Variants of a minibinder against an addiction module antitoxin

The target was an addiction module antitoxin from Cyanobacteriota.

Target sequence: MQNDSFLIKIDLTPEYQRNLKSLAKKYRKIRSDTQSFITELQKVHLLGDRLTGFDEDVYIYKARVKNSNIQKGKSAGYRVIYLLESETSILLLTIYSKSEQEDITDHDINSILDEFYKDE

Starting minibinder sequence: SREAFERAVRRVRLKLVLHRRGQMPASEFADFSRRQAGNPSLEPEIRAFFAEMERILIEYAGSPDLPDILEAALRAFIRAMQ

Backbone model:
């Protein structure tokens, strides 16, 4: 079986990129911490728990990513919200630090999606 | 219509990927299929496809062959609609 030659396409929203840039000012290892997570997603490893507040055809996940700048483990680390857009495509919607922010709401996620797809 | 057919294929492909990864139980996939089979907004051919999907999901629940049987049913549906 040749499974290592096929990778899922990963796209980023402007919201994800803005938040990553903001967090990078405080957590200098964020890019390496999140790169490991992105690599696992590209191998079709659906990480985290599915959010249930959306239509039955919409597959949005919340994953916990360790923040290696903090000794509190995954409970105080980053949260990455992503959409399984198709069998070959994942869209990273946002990232935030649980230690700095309450969990994102379904309304916030819908706003990110609306902004990203507004030109379609 | 072509759009309704392509949407049905996309929906099934995504759920099949999730099922192969252990993130979509056969019972949940069957419930989805049953609701589509009874959806009057879908064309008769598409409803019949979802009825077939439900039947397979119920009959072969727990079988290690279920994902491949579902894939075969999807391919047959695609061929029939050409």
């Amino acid at each position: 079986m040749q499974n290592d030659s096929f990778l899922i396409k990963i796209d980023l929203t402007p919201e994800y990129q803005r938040n990553l840039k903001s967090l990078a000012k405080k957590y200098r290892k964020i890019r390496s911490d999140t790169q490991s997570f992105i690599t696992e997603l590209q191998k079709v490893h659906l990480l985290g728990d599915r959010l249930t507040g959306f239509d039955e055809d919409v597959y949005i996940y919340k994953a916990r990513v360790k923040n290696s700048n903090i000794q509190k483990g995954k409970s105080a680390g980053y949260r990455v919200i992503y959409l399984l857009e198709s069998e070959t495509s994942i869209l990273l919607l946002t990232i935030y630090s649980k230690s700095e922010q309450e969990d994102i709401t379904d309304h916030d996620i819908n706003s990110i999606l609306d902004e990203f797809y507004k030109d379609e | 219509s072509r759009e309704a057919f392509e949407r049905a294929v996309r929906r099934v492909r995504l759920k099949l990927v999730l099922h192969r990864r252990g993130q979509m139980p056969a019972s949940e996939f069957a419930d989805f299929s049953r609701r589509q089979a009874g959806n009057p907004s879908l064309e008769p051919e598409i409803r019949a496809f979802f009825a077939e999907m439900e039947r397979i999901l119920i009959e072969y629940a727990g079988s290690p062959d279920l994902p491949d049987i579902l894939e075969a049913a999807l391919r047959a549906f695609i061929r029939a609609m050409q």

All structures were computed, and the effects on binding are predictions that have not been tested by experiment.

The first variant changed Arg35 to Met in helix 2 of the binder. It was predicted to perform worse against the target than the template, meaning the best design so far, here the starting one. Arg35 had formed a salt bridge with Glu56 in a target loop. The variant gave no reliable bound arrangement, but methionine is uncharged, so loss of that pairing was a plausible cause.

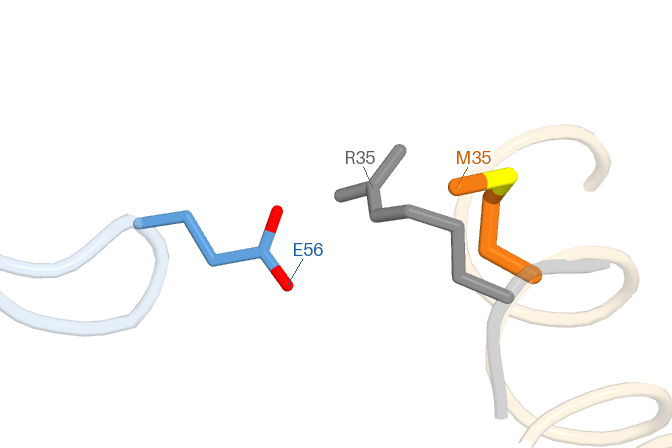
Arg35 to Met beside target Glu56, with the old side chain in gray, the new one in orange and the target in blue. The close-ups each come from a single predicted structure, whose polar contacts are dashed; the text counts only contacts that most of the models share.

Changing Lys15 to Arg in helix 1 was predicted to make a far better binder, and this variant became the template. Lys15 had formed a salt bridge with target Asp57 and hydrogen bonds to the target's Tyr59 and Glu56 backbone. Arginine kept the Asp57 and Glu56 contacts but not the bond to Tyr59. The contacts alone did not explain the gain, although the broad guanidinium group may have met this acidic loop with better geometry.

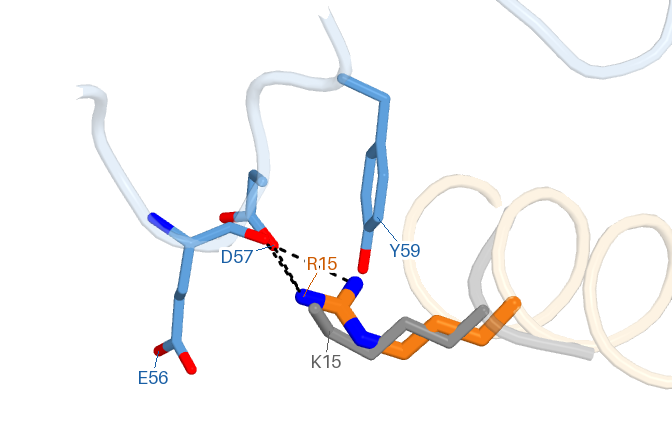
Lys15 to Arg, with target Glu56, Asp57 and Tyr59.

Next to the template, the Phe32 to Tyr variant was predicted to bind far worse. In helix 2, both rings rested against target Glu56, and the added hydroxyl made a hydrogen bond to target Asp57. However, binder Arg11 lost the salt bridge it had made with Glu56 in the template. The new bond may have come at the expense of a more useful charge network.

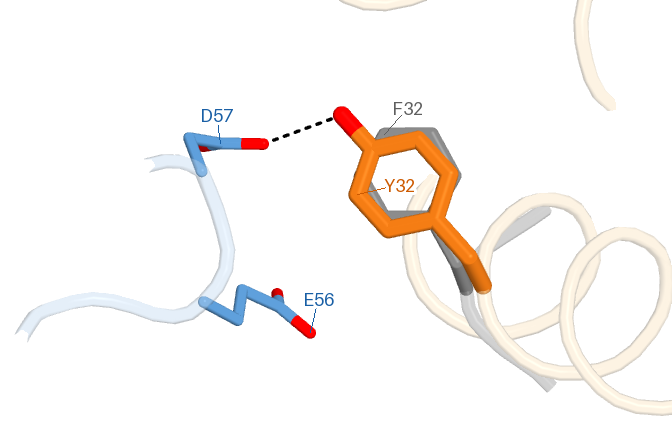
Phe32 to Tyr, with target Glu56 and Asp57.

The Arg35 to Tyr variant bound far worse than the template, according to the prediction. It could not be placed on the target with confidence. Like methionine, tyrosine offers no positive charge to target Glu56, and the two results together suggested that neither a flexible nonpolar chain nor an aromatic ring could stand in for the salt bridge.

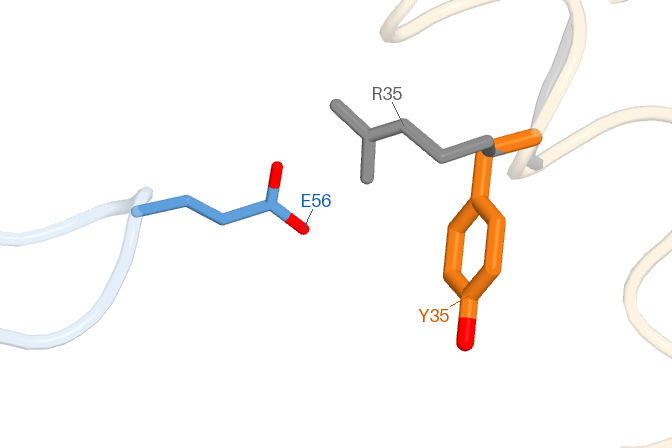
Arg35 to Tyr near target Glu56, with the variant laid onto the template's pose.

For Ser1 to Arg together with Glu43 to Ser, the prediction was that binding deteriorated. Both positions lay in binder loops, and neither kept a consistent contact with the target before or after the edits. The contacts therefore offered no explanation, and the decline could not be assigned to either edit.

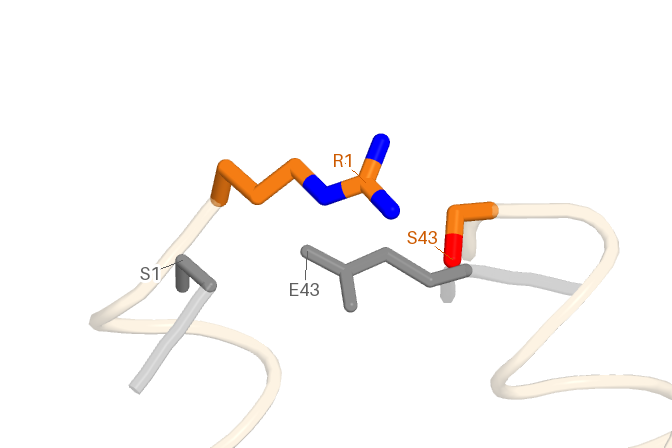
Ser1 to Arg and Glu43 to Ser, with no target residue close enough to be drawn.

Against the target, the Gln23 to Leu variant was predicted to perform far worse than the template. Gln23, in a binder loop, had only grazed target Leu46, whereas leucine packed against it. Closer hydrophobic contact was thus not enough. The contacts did not reveal the cause, though this loop position may have been better served by a side chain with a polar end.

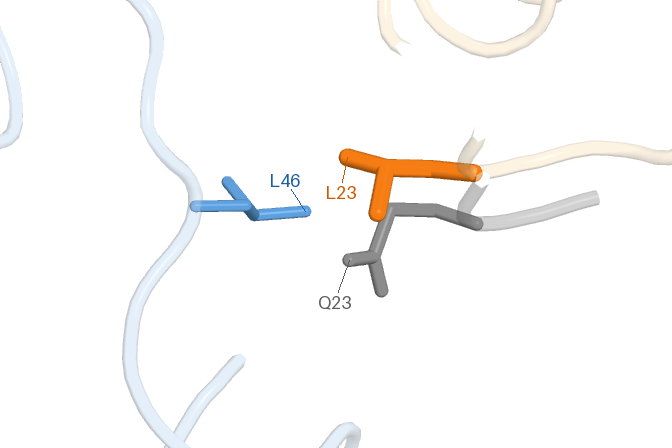
Gln23 to Leu, with target Leu46.

Changing Leu14 to Lys in helix 1 was predicted to leave a far poorer binder than the template. Leu14 had nestled against Tyr59, Leu84 and Ser86 on the target's strands, and the variant had no dependable binding pose. In this template, the surrounding side chains may have left no good way to accommodate a charge against that largely nonpolar surface.

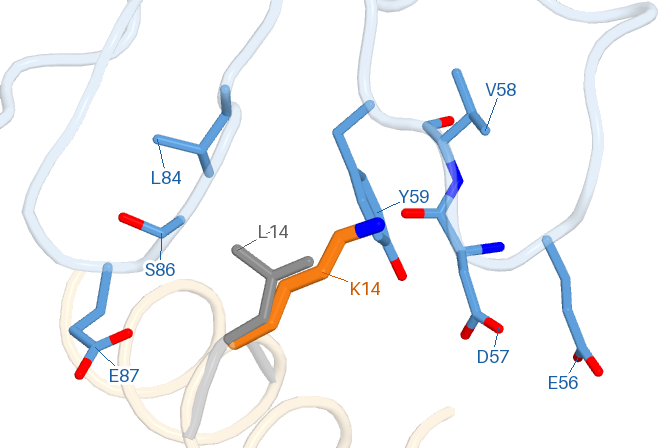
Leu14 to Lys, laid onto the template's pose, with target residues including Tyr59, Leu84 and Ser86.

Compared with the template, the Arg15 to His variant was expected to bind far worse. Arg15 had engaged the target's Glu56 backbone and Asp57 side chain, while the histidine variant's position on the target remained uncertain. Histidine is shorter and mostly uncharged at neutral pH, so it probably lacked the reach and charge that lysine and arginine both supplied.

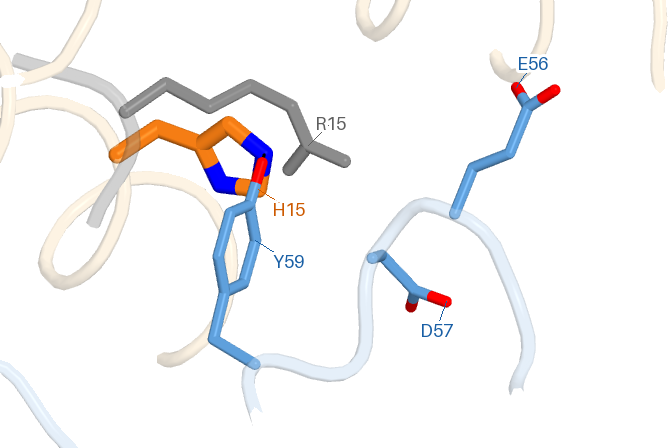
Arg15 to His, with target Glu56, Asp57 and Tyr59.

The Gln23 to Lys variant bound the target better in the prediction and became the template, retaining Arg15. Where glutamine had just brushed target Leu46, lysine packed against the target's Leu46 and Tyr61 and donated hydrogen bonds to its backbone at Leu46 and Gly48. Lysine combines a long hydrocarbon stem with a terminal amino group. That combination probably set it apart from leucine, whose side chain could pack but could not bond to backbone carbonyls.

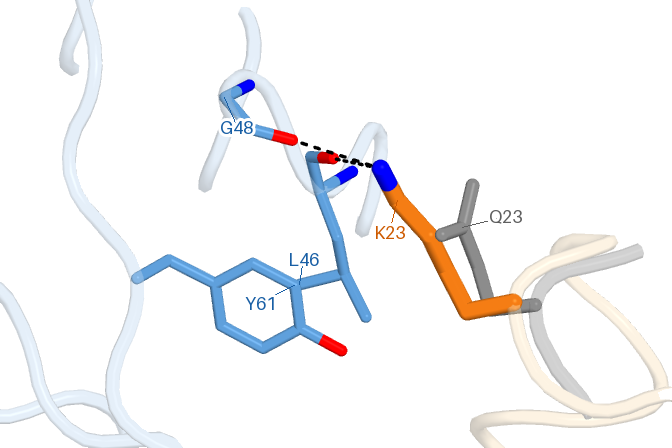
Gln23 to Lys, with target Leu46, Gly48 and Tyr61.

With Arg11 to Tyr, predicted binding deteriorated sharply. From helix 1, Arg11 had formed salt bridges with target Glu56 and Asp57 and had also lain against Asp57. No trustworthy complex emerged for the variant. As at binder position 35, a neutral ring appeared to be a poor substitute for a positive charge facing the acidic loop.

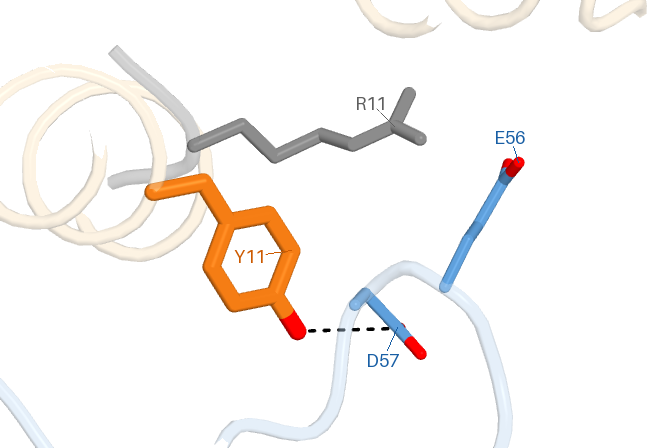
Arg11 to Tyr, with target Glu56 and Asp57.

The variant combining Leu18 to Val and Arg21 to Asn, both in helix 1, was predicted to perform better than the template, and both edits were carried forward. Leu18 had touched target Tyr59 and Leu84, and the smaller valine kept only Tyr59. Arg21 had packed against target Val44 and bonded to its backbone. Asparagine kept that hydrogen bond, added another to the backbone of target Leu46 and shifted its packing to Leu46.

Elsewhere, binder Arg15 gained a salt bridge with target Glu56, and binder Val17 came into contact with target Leu84. The shorter side chains may have let the helix settle more favorably, but neither edit was tried alone, so the gain belonged to the pair.

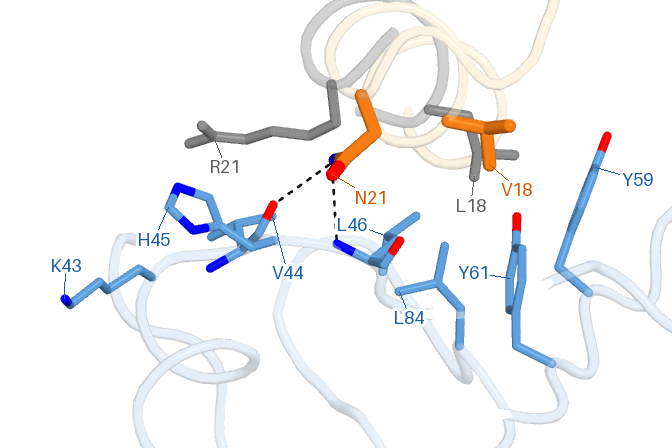
Leu18 to Val and Arg21 to Asn, with target residues including Val44, Leu46, Tyr59 and Leu84.

Made again on this new template, Leu14 to Lys was predicted to leave binding about unchanged, and leucine was retained. Lysine kept the packing against target Tyr59 and Leu84, gave up Ser86, and formed hydrogen bonds to the target backbone at Asp57 and Glu85. Meanwhile, binder Lys23 lost its bond to the backbone of target Leu46, so gains and losses may have balanced. The contrast with the earlier Leu14 to Lys variant indicated that the edit's cost depended on other binder residues, since positions 18, 21 and 23 had changed in between.

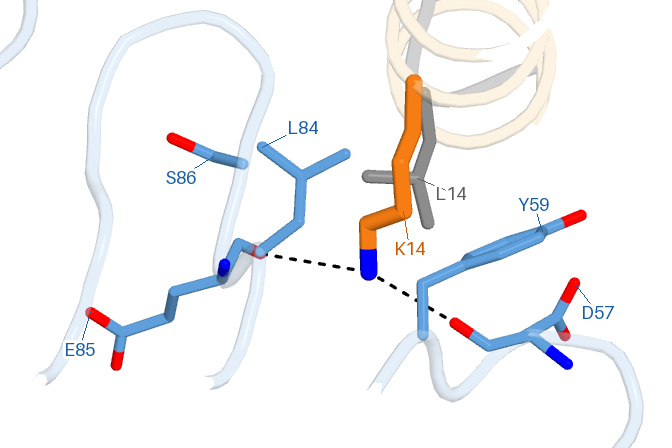
Leu14 to Lys, with target Asp57, Tyr59, Leu84, Glu85 and Ser86.

Next to the template, the Val18 to His variant was computed to bind far worse. Histidine preserved the contact with target Tyr59 and added both packing and a hydrogen bond with target Tyr61, so the contacts did not account for the decline. One possibility was that a bulky polar ring cost more to bury among these aromatic residues than the new bond returned.

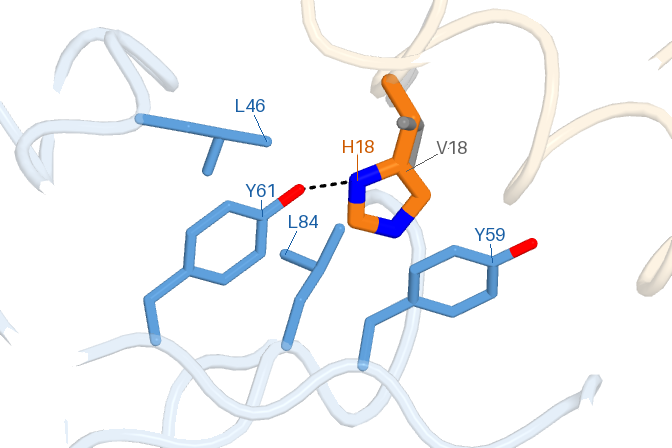
Val18 to His, with target Leu46, Tyr59, Tyr61 and Leu84.

The Asn21 to Phe variant bound worse than the template, as modeled. Phenylalanine leaned on target Val44 instead of Leu46 and lost asparagine's hydrogen bonds to the backbone of both. Binder Lys23 also stopped packing against target Tyr61, while binder Phe32 gained contact with target Glu56. Because arginine and asparagine had each bonded to this stretch of backbone, position 21 appeared to benefit from a hydrogen bond donor.

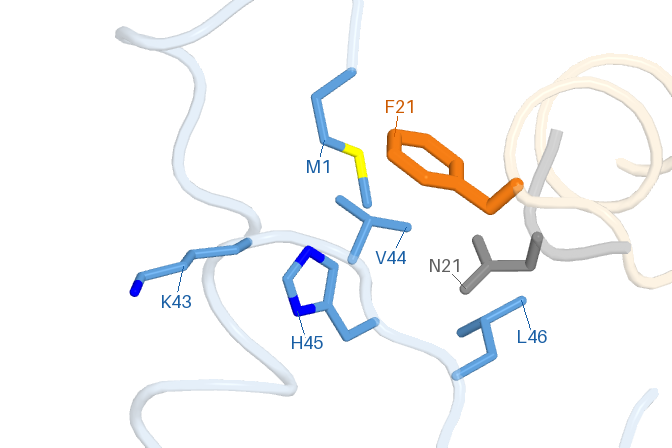
Asn21 to Phe, with target residues including Lys43, Val44, His45 and Leu46.

For Arg15 to Asn, the predicted result was a large loss of binding. Asparagine made a hydrogen bond to target Tyr59 but gave up the salt bridges with target Glu56 and Asp57 and the bond to the Glu56 backbone. New contacts from binder Arg10 to the target's Glu85 backbone and from binder Phe32 to Glu56 did not compensate. As with histidine, a short neutral side chain seemed unable to hold the acidic loop.

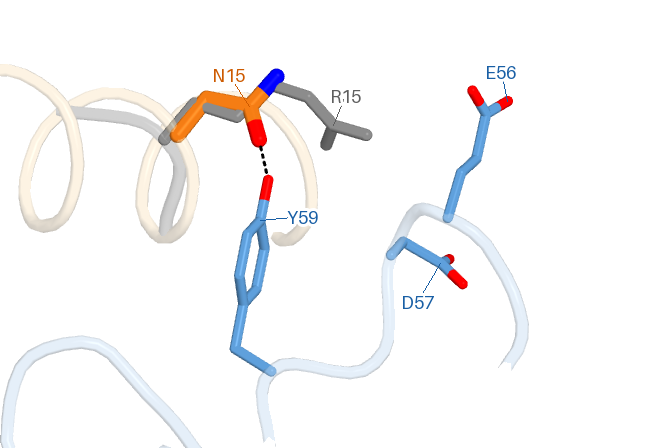
Arg15 to Asn, with target Glu56, Asp57 and Tyr59.

Against the target, the Ser63 to Asp variant was predicted to perform on par with the template and was not adopted. Neither side chain at this binder loop position made lasting contact with the target, consistent with the added negative charge having little effect there.

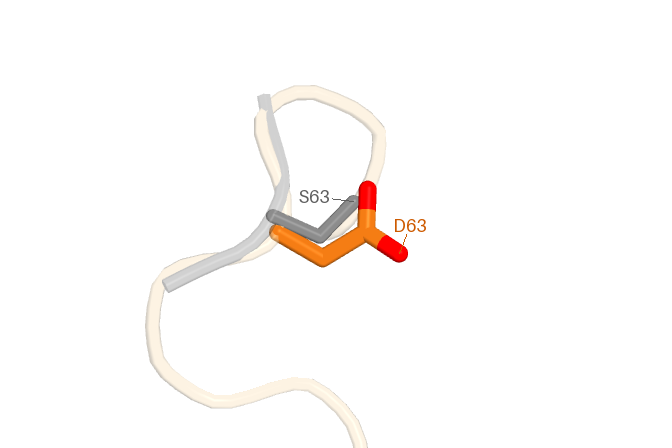
Ser63 to Asp, with no target residue near enough to be drawn.

The best design overall carried Lys15 to Arg, Leu18 to Val, Arg21 to Asn and Gln23 to Lys. It was predicted to bind far better than the starting design, and its interface was modeled with confidence.

Final sequence: SREAFERAVRRVRLRLVVHRNGKMPASEFADFSRRQAGNPSLEPEIRAFFAEMERILIEYAGSPDLPDILEAALRAFIRAMQ

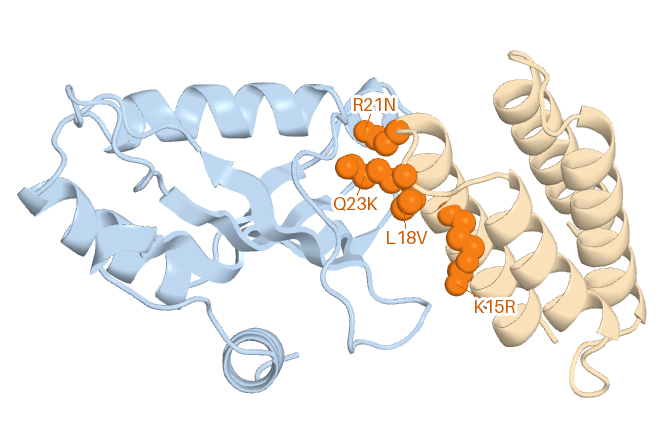
The final complex, with the target in pale blue, the binder in pale orange and the side chains that differ from the start as orange spheres.

Taken together, the predictions favored a binder that met the target's acidic Glu56 and Asp57 with long, positively charged side chains. Arginine ranked best among the residues tried at binder positions 11, 15 and 35, and every neutral replacement there fared worse. Against the target's strands around Tyr59 and Leu84, they favored aliphatic residues, with Leu14 and Val18 in the best design. Along the target's loop from Val44 to Gly48, they favored side chains that could both pack and donate hydrogen bonds to the backbone, namely Lys23 and Asn21, the latter introduced together with Val18. Binder Arg7, Arg13, Val17 and Met24 also contacted the target but were never varied.

The predictions argued against purely hydrophobic side chains at binder positions 21 and 23, histidine at 18 and tyrosine at 32, and they tolerated lysine at 14 only in the later template. Several of the disfavored edits added contacts, so a new contact was not by itself a sign of better predicted binding.